# A nanobody against a gamma-butyrobetaine hydroxylase-like domain

The starting design is a 118-residue nanobody that sits with its CDR2 loop against two stretches of strand on the target, supported by CDR1 and CDR3. The target is a gamma-butyrobetaine hydroxylase-like N-terminal domain-containing protein from Chloroflexota.

Target sequence: MAEPKYEPRSINVQEEGMYVLWQDGKQFLLAHKILRGNCNCASCVDEMTHVRHVGVEDVADNIKIEDILEIGNYAVGILFSDLHDTGIFPFKHIRTLCEGEGQEVA

Starting nanobody: QVQLVESGGGLVQPGGSLRLSCAASGFTLRDNRMTWVRQAPGKGPEWIAVIGRFVVGDRTDSTKGRFTISRDNAKNTLYLQMTSLKPEDTALYYCAKELGPKREIEYRGPGTQVTVSS

Predicted starting complex, target first:
Amino acid sequence: MAEPKYEPRSINVQEEGMYVLWQDGKQFLLAHKILRGNCNCASCVDEMTHVRHVGVEDVADNIKIEDILEIGNYAVGILFSDLHDTGIFPFKHIRTLCEGEGQEVA
Amino acid sequence: QVQLVESGGGLVQPGGSLRLSCAASGFTLRDNRMTWVRQAPGKGPEWIAVIGRFVVGDRTDSTKGRFTISRDNAKNTLYLQMTSLKPEDTALYYCAKELGPKREIEYRGPGTQVTVSS
């Protein structure tokens, strides 16, 4: 059975970022820039060295999420306004970002 | 047999509200990527909003903040709540089941007409 903190109840993209309501009842806002700068695809992070080539500081301030594709029950693929579409974001990764980089919403 | 049937359209005054419904049969809305699309005469289709298993999002700035996509999984029905309607919102509105992120429509309904006029 999936742990509630890693299972989203809803994911809602808005002007200011991505809101995620989790099954444990917590809700977070993740800025568009935070998500883009934490993409772990091979273009953003070297698979061999694990050195990050594209981080938050490299992402334009006006970056936006353009589209989201659900991947099974465990992840989303995100298309960004810079046409970057190779990022797969597992829900566990999104929850980690929520807790470290996100803004908890009352 | 897959079927999508829209309802709730009609004539409404500017500033008014309307709720469109899309009854689905032959598949479960909860598990599928659904969208509302509108088309005015002589114009290309405009994709309004999307709802998936987890994801909800607006797809066009022209209706953002005024139109809300939702669904009732028990009734297998998709909704579009429209508020602050403008003459520019006059169009045929239809719901559609998408195959993927490229806005490929697998199935669509015949649509329901919304006319916003004084």

Numbering runs sequentially along each chain, without an antibody scheme. In CDR2, Phe54 and Val55 rest against target Ile11 and Glu70, and the backbones of Phe54 and Val56 pair with that of Ile11. The binder's Arg33 and Arg59 form salt bridges with target Asp67, its framework Lys64 pairs with target Glu15, and its Pro101 lies on target Leu69.

Each effect reflects how a predictive model rates the interface, so structures and outcomes alike are computed, not measured. Every design is made from the best one so far, called the template, and compared with it.

## CDR2 and CDR3 along the target strands

The first design changes Val56 to Thr, where the valine makes a backbone hydrogen bond with target Ile11. It ranks about the same, and the template stays. Threonine keeps that bond and adds others to the backbone of target Val13 and to Asn12, but these bring no evident benefit here.

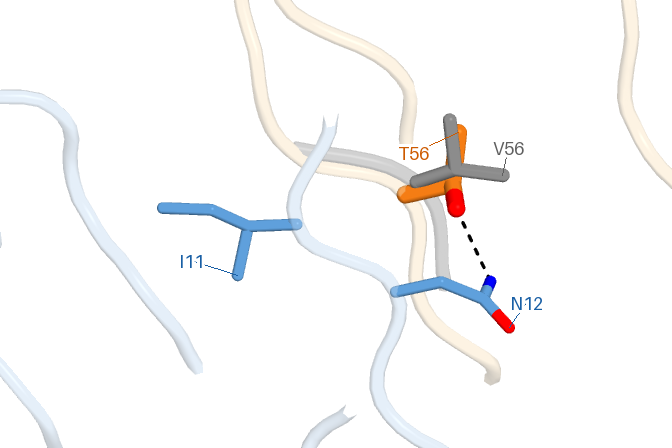
Val56 to Thr beside target Ile11 and Asn12, with the old side chain in gray, the new one in orange and target residues in blue. The close-ups each come from a single predicted structure, whose polar contacts are dashed; only those that persist from model to model count as bonds in the text.

Next is Phe54 to Pro. The phenylalanine lies among target Pro8, Ile11, Glu70 and Phe91, while its backbone bonds to Ile11 and Glu70. Predicted affinity falls, and the variant cannot be placed reliably. Proline lacks both a long side chain and a backbone NH, so it probably compromises packing and strand pairing together.

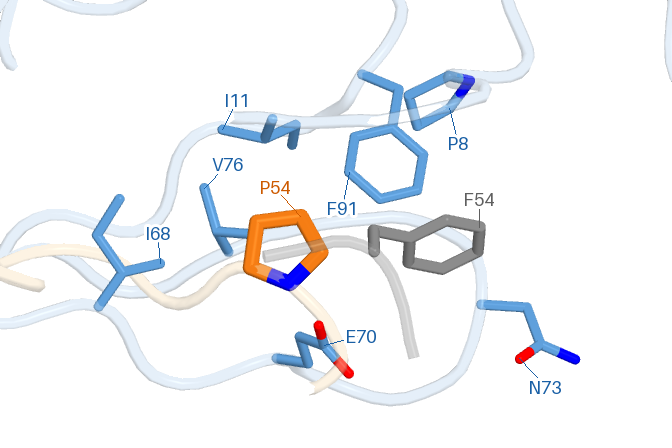
Phe54 to Pro, laid onto the template's pose, with target Pro8, Ile11, Glu70 and Phe91.

One design pairs Val55 to Ser with Pro101 to Phe. The valine touches target Ile11, Ile68 and Glu70, and the CDR3 proline touches only Leu69. The ranking is essentially unchanged, and neither mutation is kept.

The pose shifts, with Phe101 spreading over target residues 67 to 69, 77 to 79 and Asp85, while Ser55 only grazes Ile68. Binder Phe54 loses its backbone bond to Ile11 and its hold on Glu70. Meanwhile, binder Arg33 and Arg53 make new contacts with Glu70, and Arg53 forms a salt bridge with target Glu7. Gains and losses may cancel.

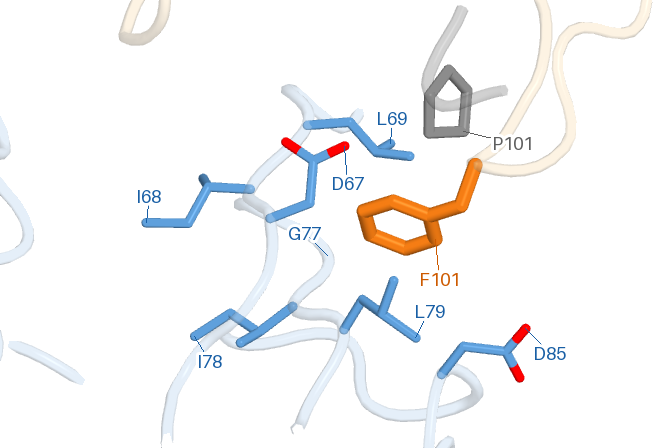
Pro101 to Phe with target Asp67, Ile68, Leu69, Gly77, Ile78, Leu79 and Asp85.

## Around target Asp67 and Ile11

Arg59 to His replaces one of the binder's two salt-bridge partners for target Asp67. Predicted affinity holds level, so the template keeps arginine. Histidine hardly reaches the aspartate, which suggests that this bridge is dispensable.

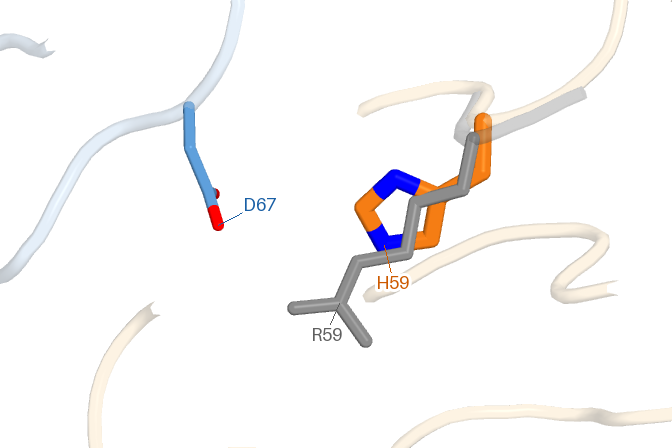
Arg59 to His beside target Asp67.

Gly57 to Arg puts a long side chain at a CDR2 position with no consistent target contact. This design ranks alongside the template and is set aside. The arginine forms a salt bridge with target Asp67 and a hydrogen bond to the backbone of Glu66. With two arginines already on Asp67, another may have little to add.

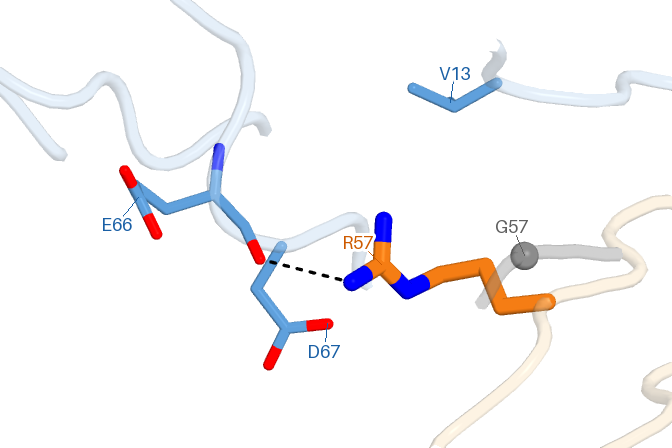
Gly57 to Arg with target Val13, Glu66 and Asp67.

Phe54 to Met exchanges the ring that sits among target Pro8, Ile11, Glu70 and Phe91 for a flexible chain. The result is an equally good predicted binder, and phenylalanine stays. Methionine retains the same packing partners and backbone bonds, so the site seems to need hydrophobic bulk on an ordinary backbone more than an aromatic ring.

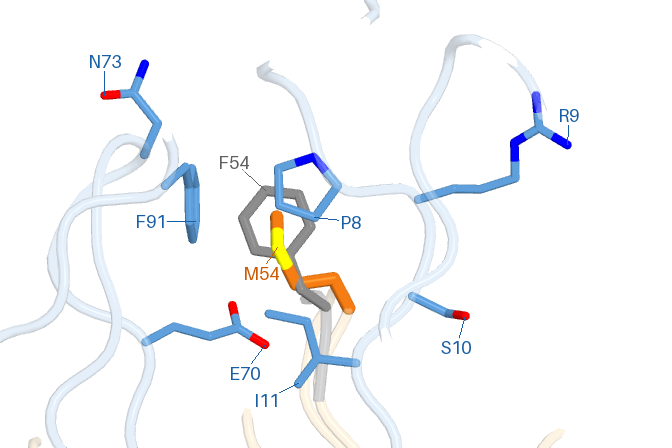
Phe54 to Met among target Pro8, Ile11, Glu70 and Phe91.

In CDR1, Arg33 to Asp alters a residue that bridges to target Asp67 and hydrogen bonds to the backbone of Ile68. The design ranks lower, with no dependable pose. A short, negative side chain would probably lose both interactions and be repelled by this acidic patch.

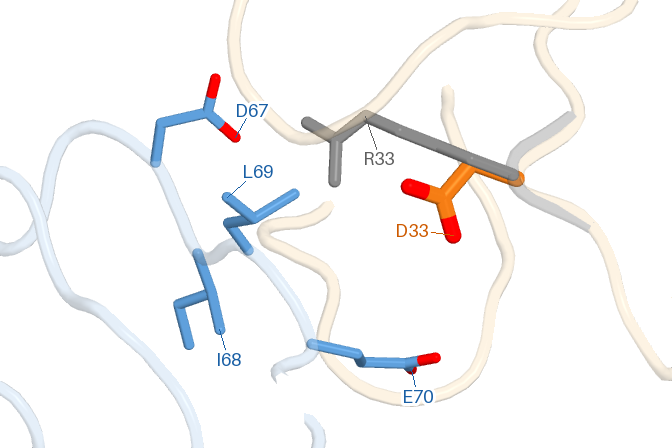
Arg33 to Asp, laid onto the template's pose, with target Asp67, Ile68, Leu69 and Glu70.

Arg33 to Lys then comes together with Val55 to Lys. The arginine engages target Asp67 and Ile68, and the valine fits between Ile11, Ile68 and Glu70. This is a poorer predicted binder, and its placement is uncertain. Lysine may fail to reproduce arginine's hydrogen bonds at 33, or be too long for the space at 55, but the two effects cannot be separated.

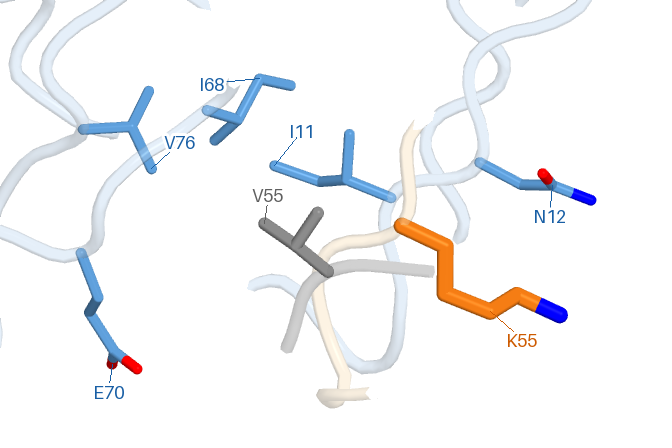
Val55 to Lys with target Ile11, Asn12, Ile68, Glu70 and Val76.

## CDR3 and the surface around target Leu69

Pro101 to Met changes the CDR3 residue whose only contact is target Leu69. Predicted affinity rises, and this design becomes the template. Methionine keeps Leu69 and extends to target Asp67, Ile68 and Gly77, so broader coverage is a likely reason. Phenylalanine also covers this surface, but its accompanying mutation at 55 may mask any benefit.

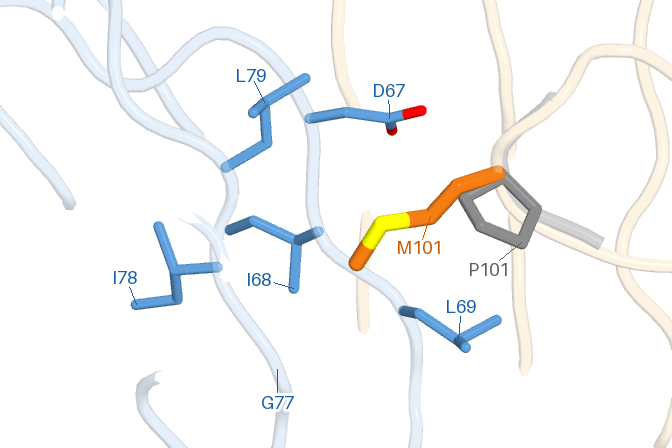
Pro101 to Met with target Asp67, Ile68, Leu69, Gly77, Ile78 and Leu79.

With Met101 in place, the next design combines Arg53 to Asn and Gly100 to Phe. Arg53 hydrogen bonds to target Asn73 and, through its backbone, to Glu70, while Gly100 just brushes Leu69. The pair ranks far worse and gives no trustworthy pose. A bulky ring at 100 could crowd or reshape CDR3, although the asparagine may also contribute.

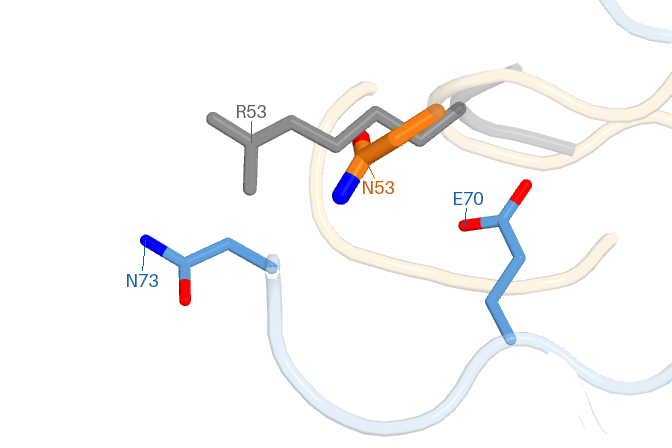
Arg53 to Asn beside target Glu70 and Asn73.

## CDR2 between target Val13 and Glu70

Val55 to Ser now appears alone on the Met101 template, where valine contacts target Ile11, Ile68 and Glu70 and bonds to Glu70 through its backbone. Predicted affinity falls sharply. There is no reliable pose to inspect, but this version of the loop may depend on valine's nonpolar packing to stay seated.

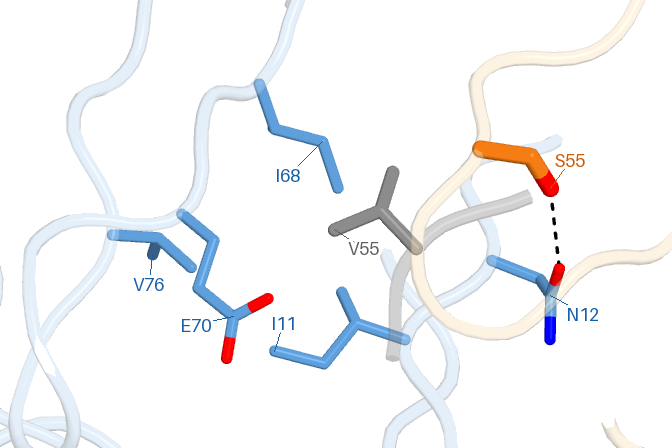
Val55 to Ser with target Ile11, Asn12, Ile68, Glu70 and Val76.

Another design joins Val56 to Thr with Asp58 to Pro. Val56 pairs with the backbone of target Ile11, and Asp58 has no lasting contact. It ranks higher, and both mutations enter the template.

Thr56 bonds to the backbones of target Ile11 and Val13 and to Asn12, and Pro58 leans on Val13. Binder Lys64 gains packing against Glu15, while Met101 loses Gly77. Threonine alone makes no difference in the starting design, so proline may help by stiffening the loop around the longer strand pairing, though it is never tested alone.

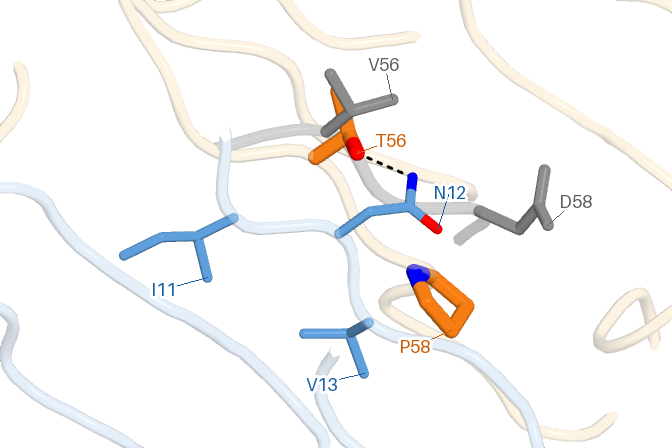
Val56 to Thr and Asp58 to Pro along target Ile11, Asn12 and Val13.

On this template, Val55 to Asn places an amide where valine meets target Ile11, Ile68 and Glu70. The variant is a much poorer predicted binder, with its position on the target unresolved. Asparagine may be the wrong size or shape to satisfy its polar groups between the two isoleucines.

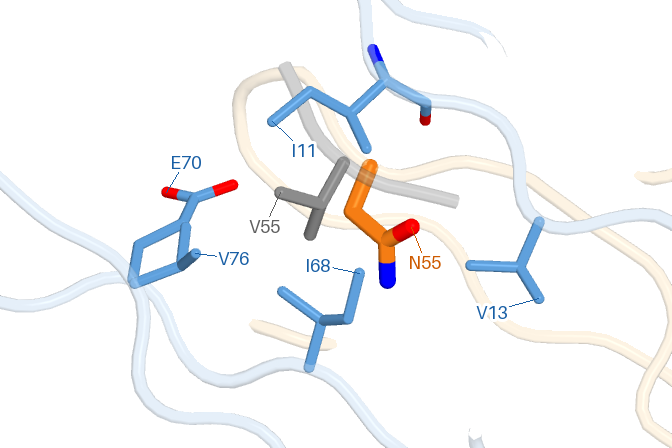
Val55 to Asn with target Ile11, Val13, Ile68, Glu70 and Val76.

Arg53 to Lys follows. In the current template, the arginine has a backbone bond and a salt bridge to target Glu70, plus hydrogen bonds to Asn73 and the backbone of Gly72. The ranking scarcely moves, and arginine is retained. Lysine keeps only the backbone bond to Glu70 and the bond to Asn73, and binder Lys64 loses its packing on Glu15. The missing contacts apparently contribute little.

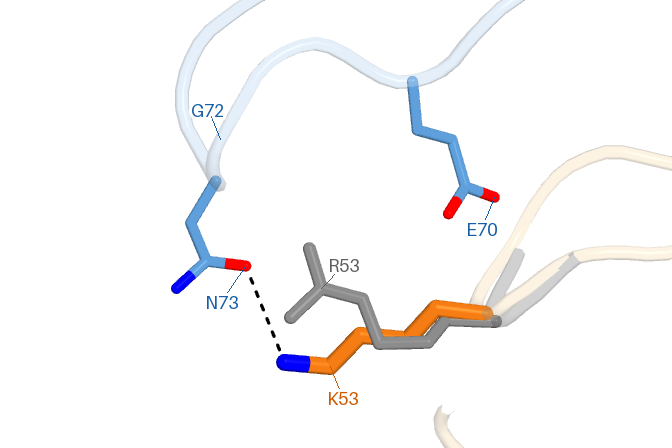
Arg53 to Lys beside target Glu70, Gly72 and Asn73.

Val55 to Ser is next made on the template carrying Thr56, Pro58 and Met101, where valine still touches target Ile11, Ile68 and Glu70. Predicted affinity rises greatly, making this the new template.

Serine gives up Ile11 but stays against Ile68 and Glu70, keeping the backbone bond to Glu70 and adding a side-chain hydrogen bond to it. Binder Met101 picks up contacts with target Asp67 and Leu79, while Lys64 no longer packs against Glu15. The same mutation ranks far lower without Thr56 and Pro58. Plausibly, that pair holds the loop in register, freeing position 55 to trade nonpolar packing for a well-placed hydroxyl.

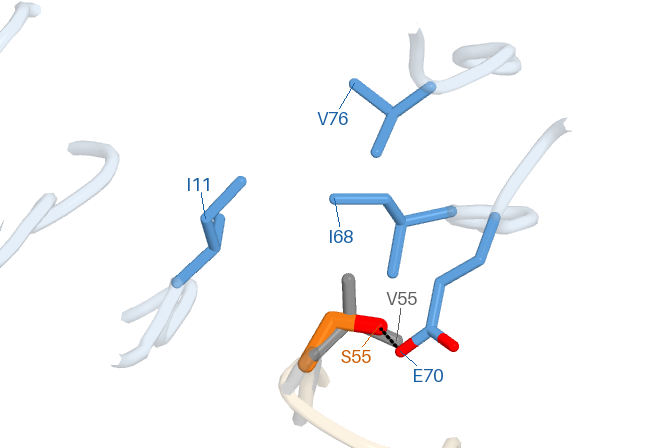
Val55 to Ser with target Ile11, Ile68, Glu70 and Val76.

Arg53 to Ser shortens a residue that now contacts target Glu70 only through its backbone. Predicted affinity is about the same, so the template stands. Serine preserves that bond and adds its own hydrogen bond to Glu70, consistent with the backbone mattering more than the side chain here.

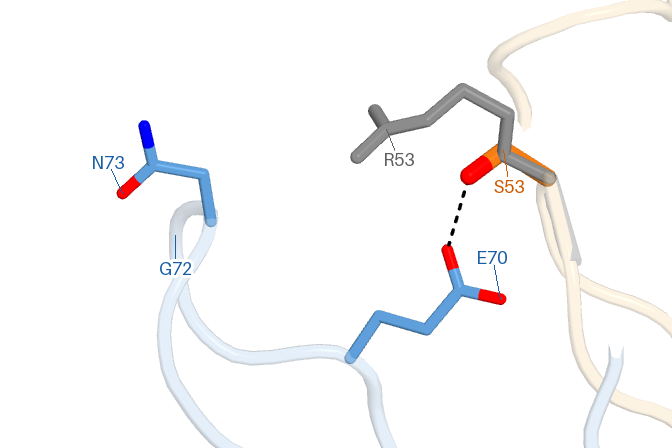
Arg53 to Ser beside target Glu70, Gly72 and Asn73.

## The whole interface

The best design carries Val55 to Ser, Val56 to Thr, Asp58 to Pro and Pro101 to Met. It ranks far better than the start, and its interface is predicted with confidence.

Final nanobody: QVQLVESGGGLVQPGGSLRLSCAASGFTLRDNRMTWVRQAPGKGPEWIAVIGRFSTGPRTDSTKGRFTISRDNAKNTLYLQMTSLKPEDTALYYCAKELGMKREIEYRGPGTQVTVSS

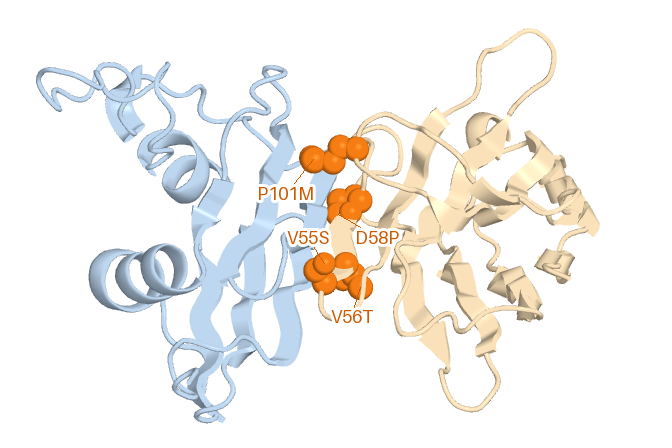
The whole final complex, with the target in pale blue, the binder in pale orange and side chains that differ from the start as orange spheres.

The predictions favor a binder whose CDR2 backbone pairs with target Ile11 and Val13 and also bonds to Glu70. Binder position 54 suits a large hydrophobic side chain, Phe or Met, against target Pro8, Ile11 and Phe91. Thr56 and Pro58 are favored as a pair. With them, serine is preferred at 55, and without them valine is safer. Beyond CDR2, the predictions favor Arg33 facing target Asp67, and a long nonpolar residue such as Met101 across Leu69 and Leu79.

Binder positions 53, 57 and 59 tolerate the single substitutions tried, and extra polar contacts there bring no predicted gain. The changes to avoid are proline at 54, aspartate at 33 and asparagine at 55, along with the combinations of Lys33 with Lys55 and Asn53 with Phe100. Position 55 in particular should be judged together with the rest of its loop.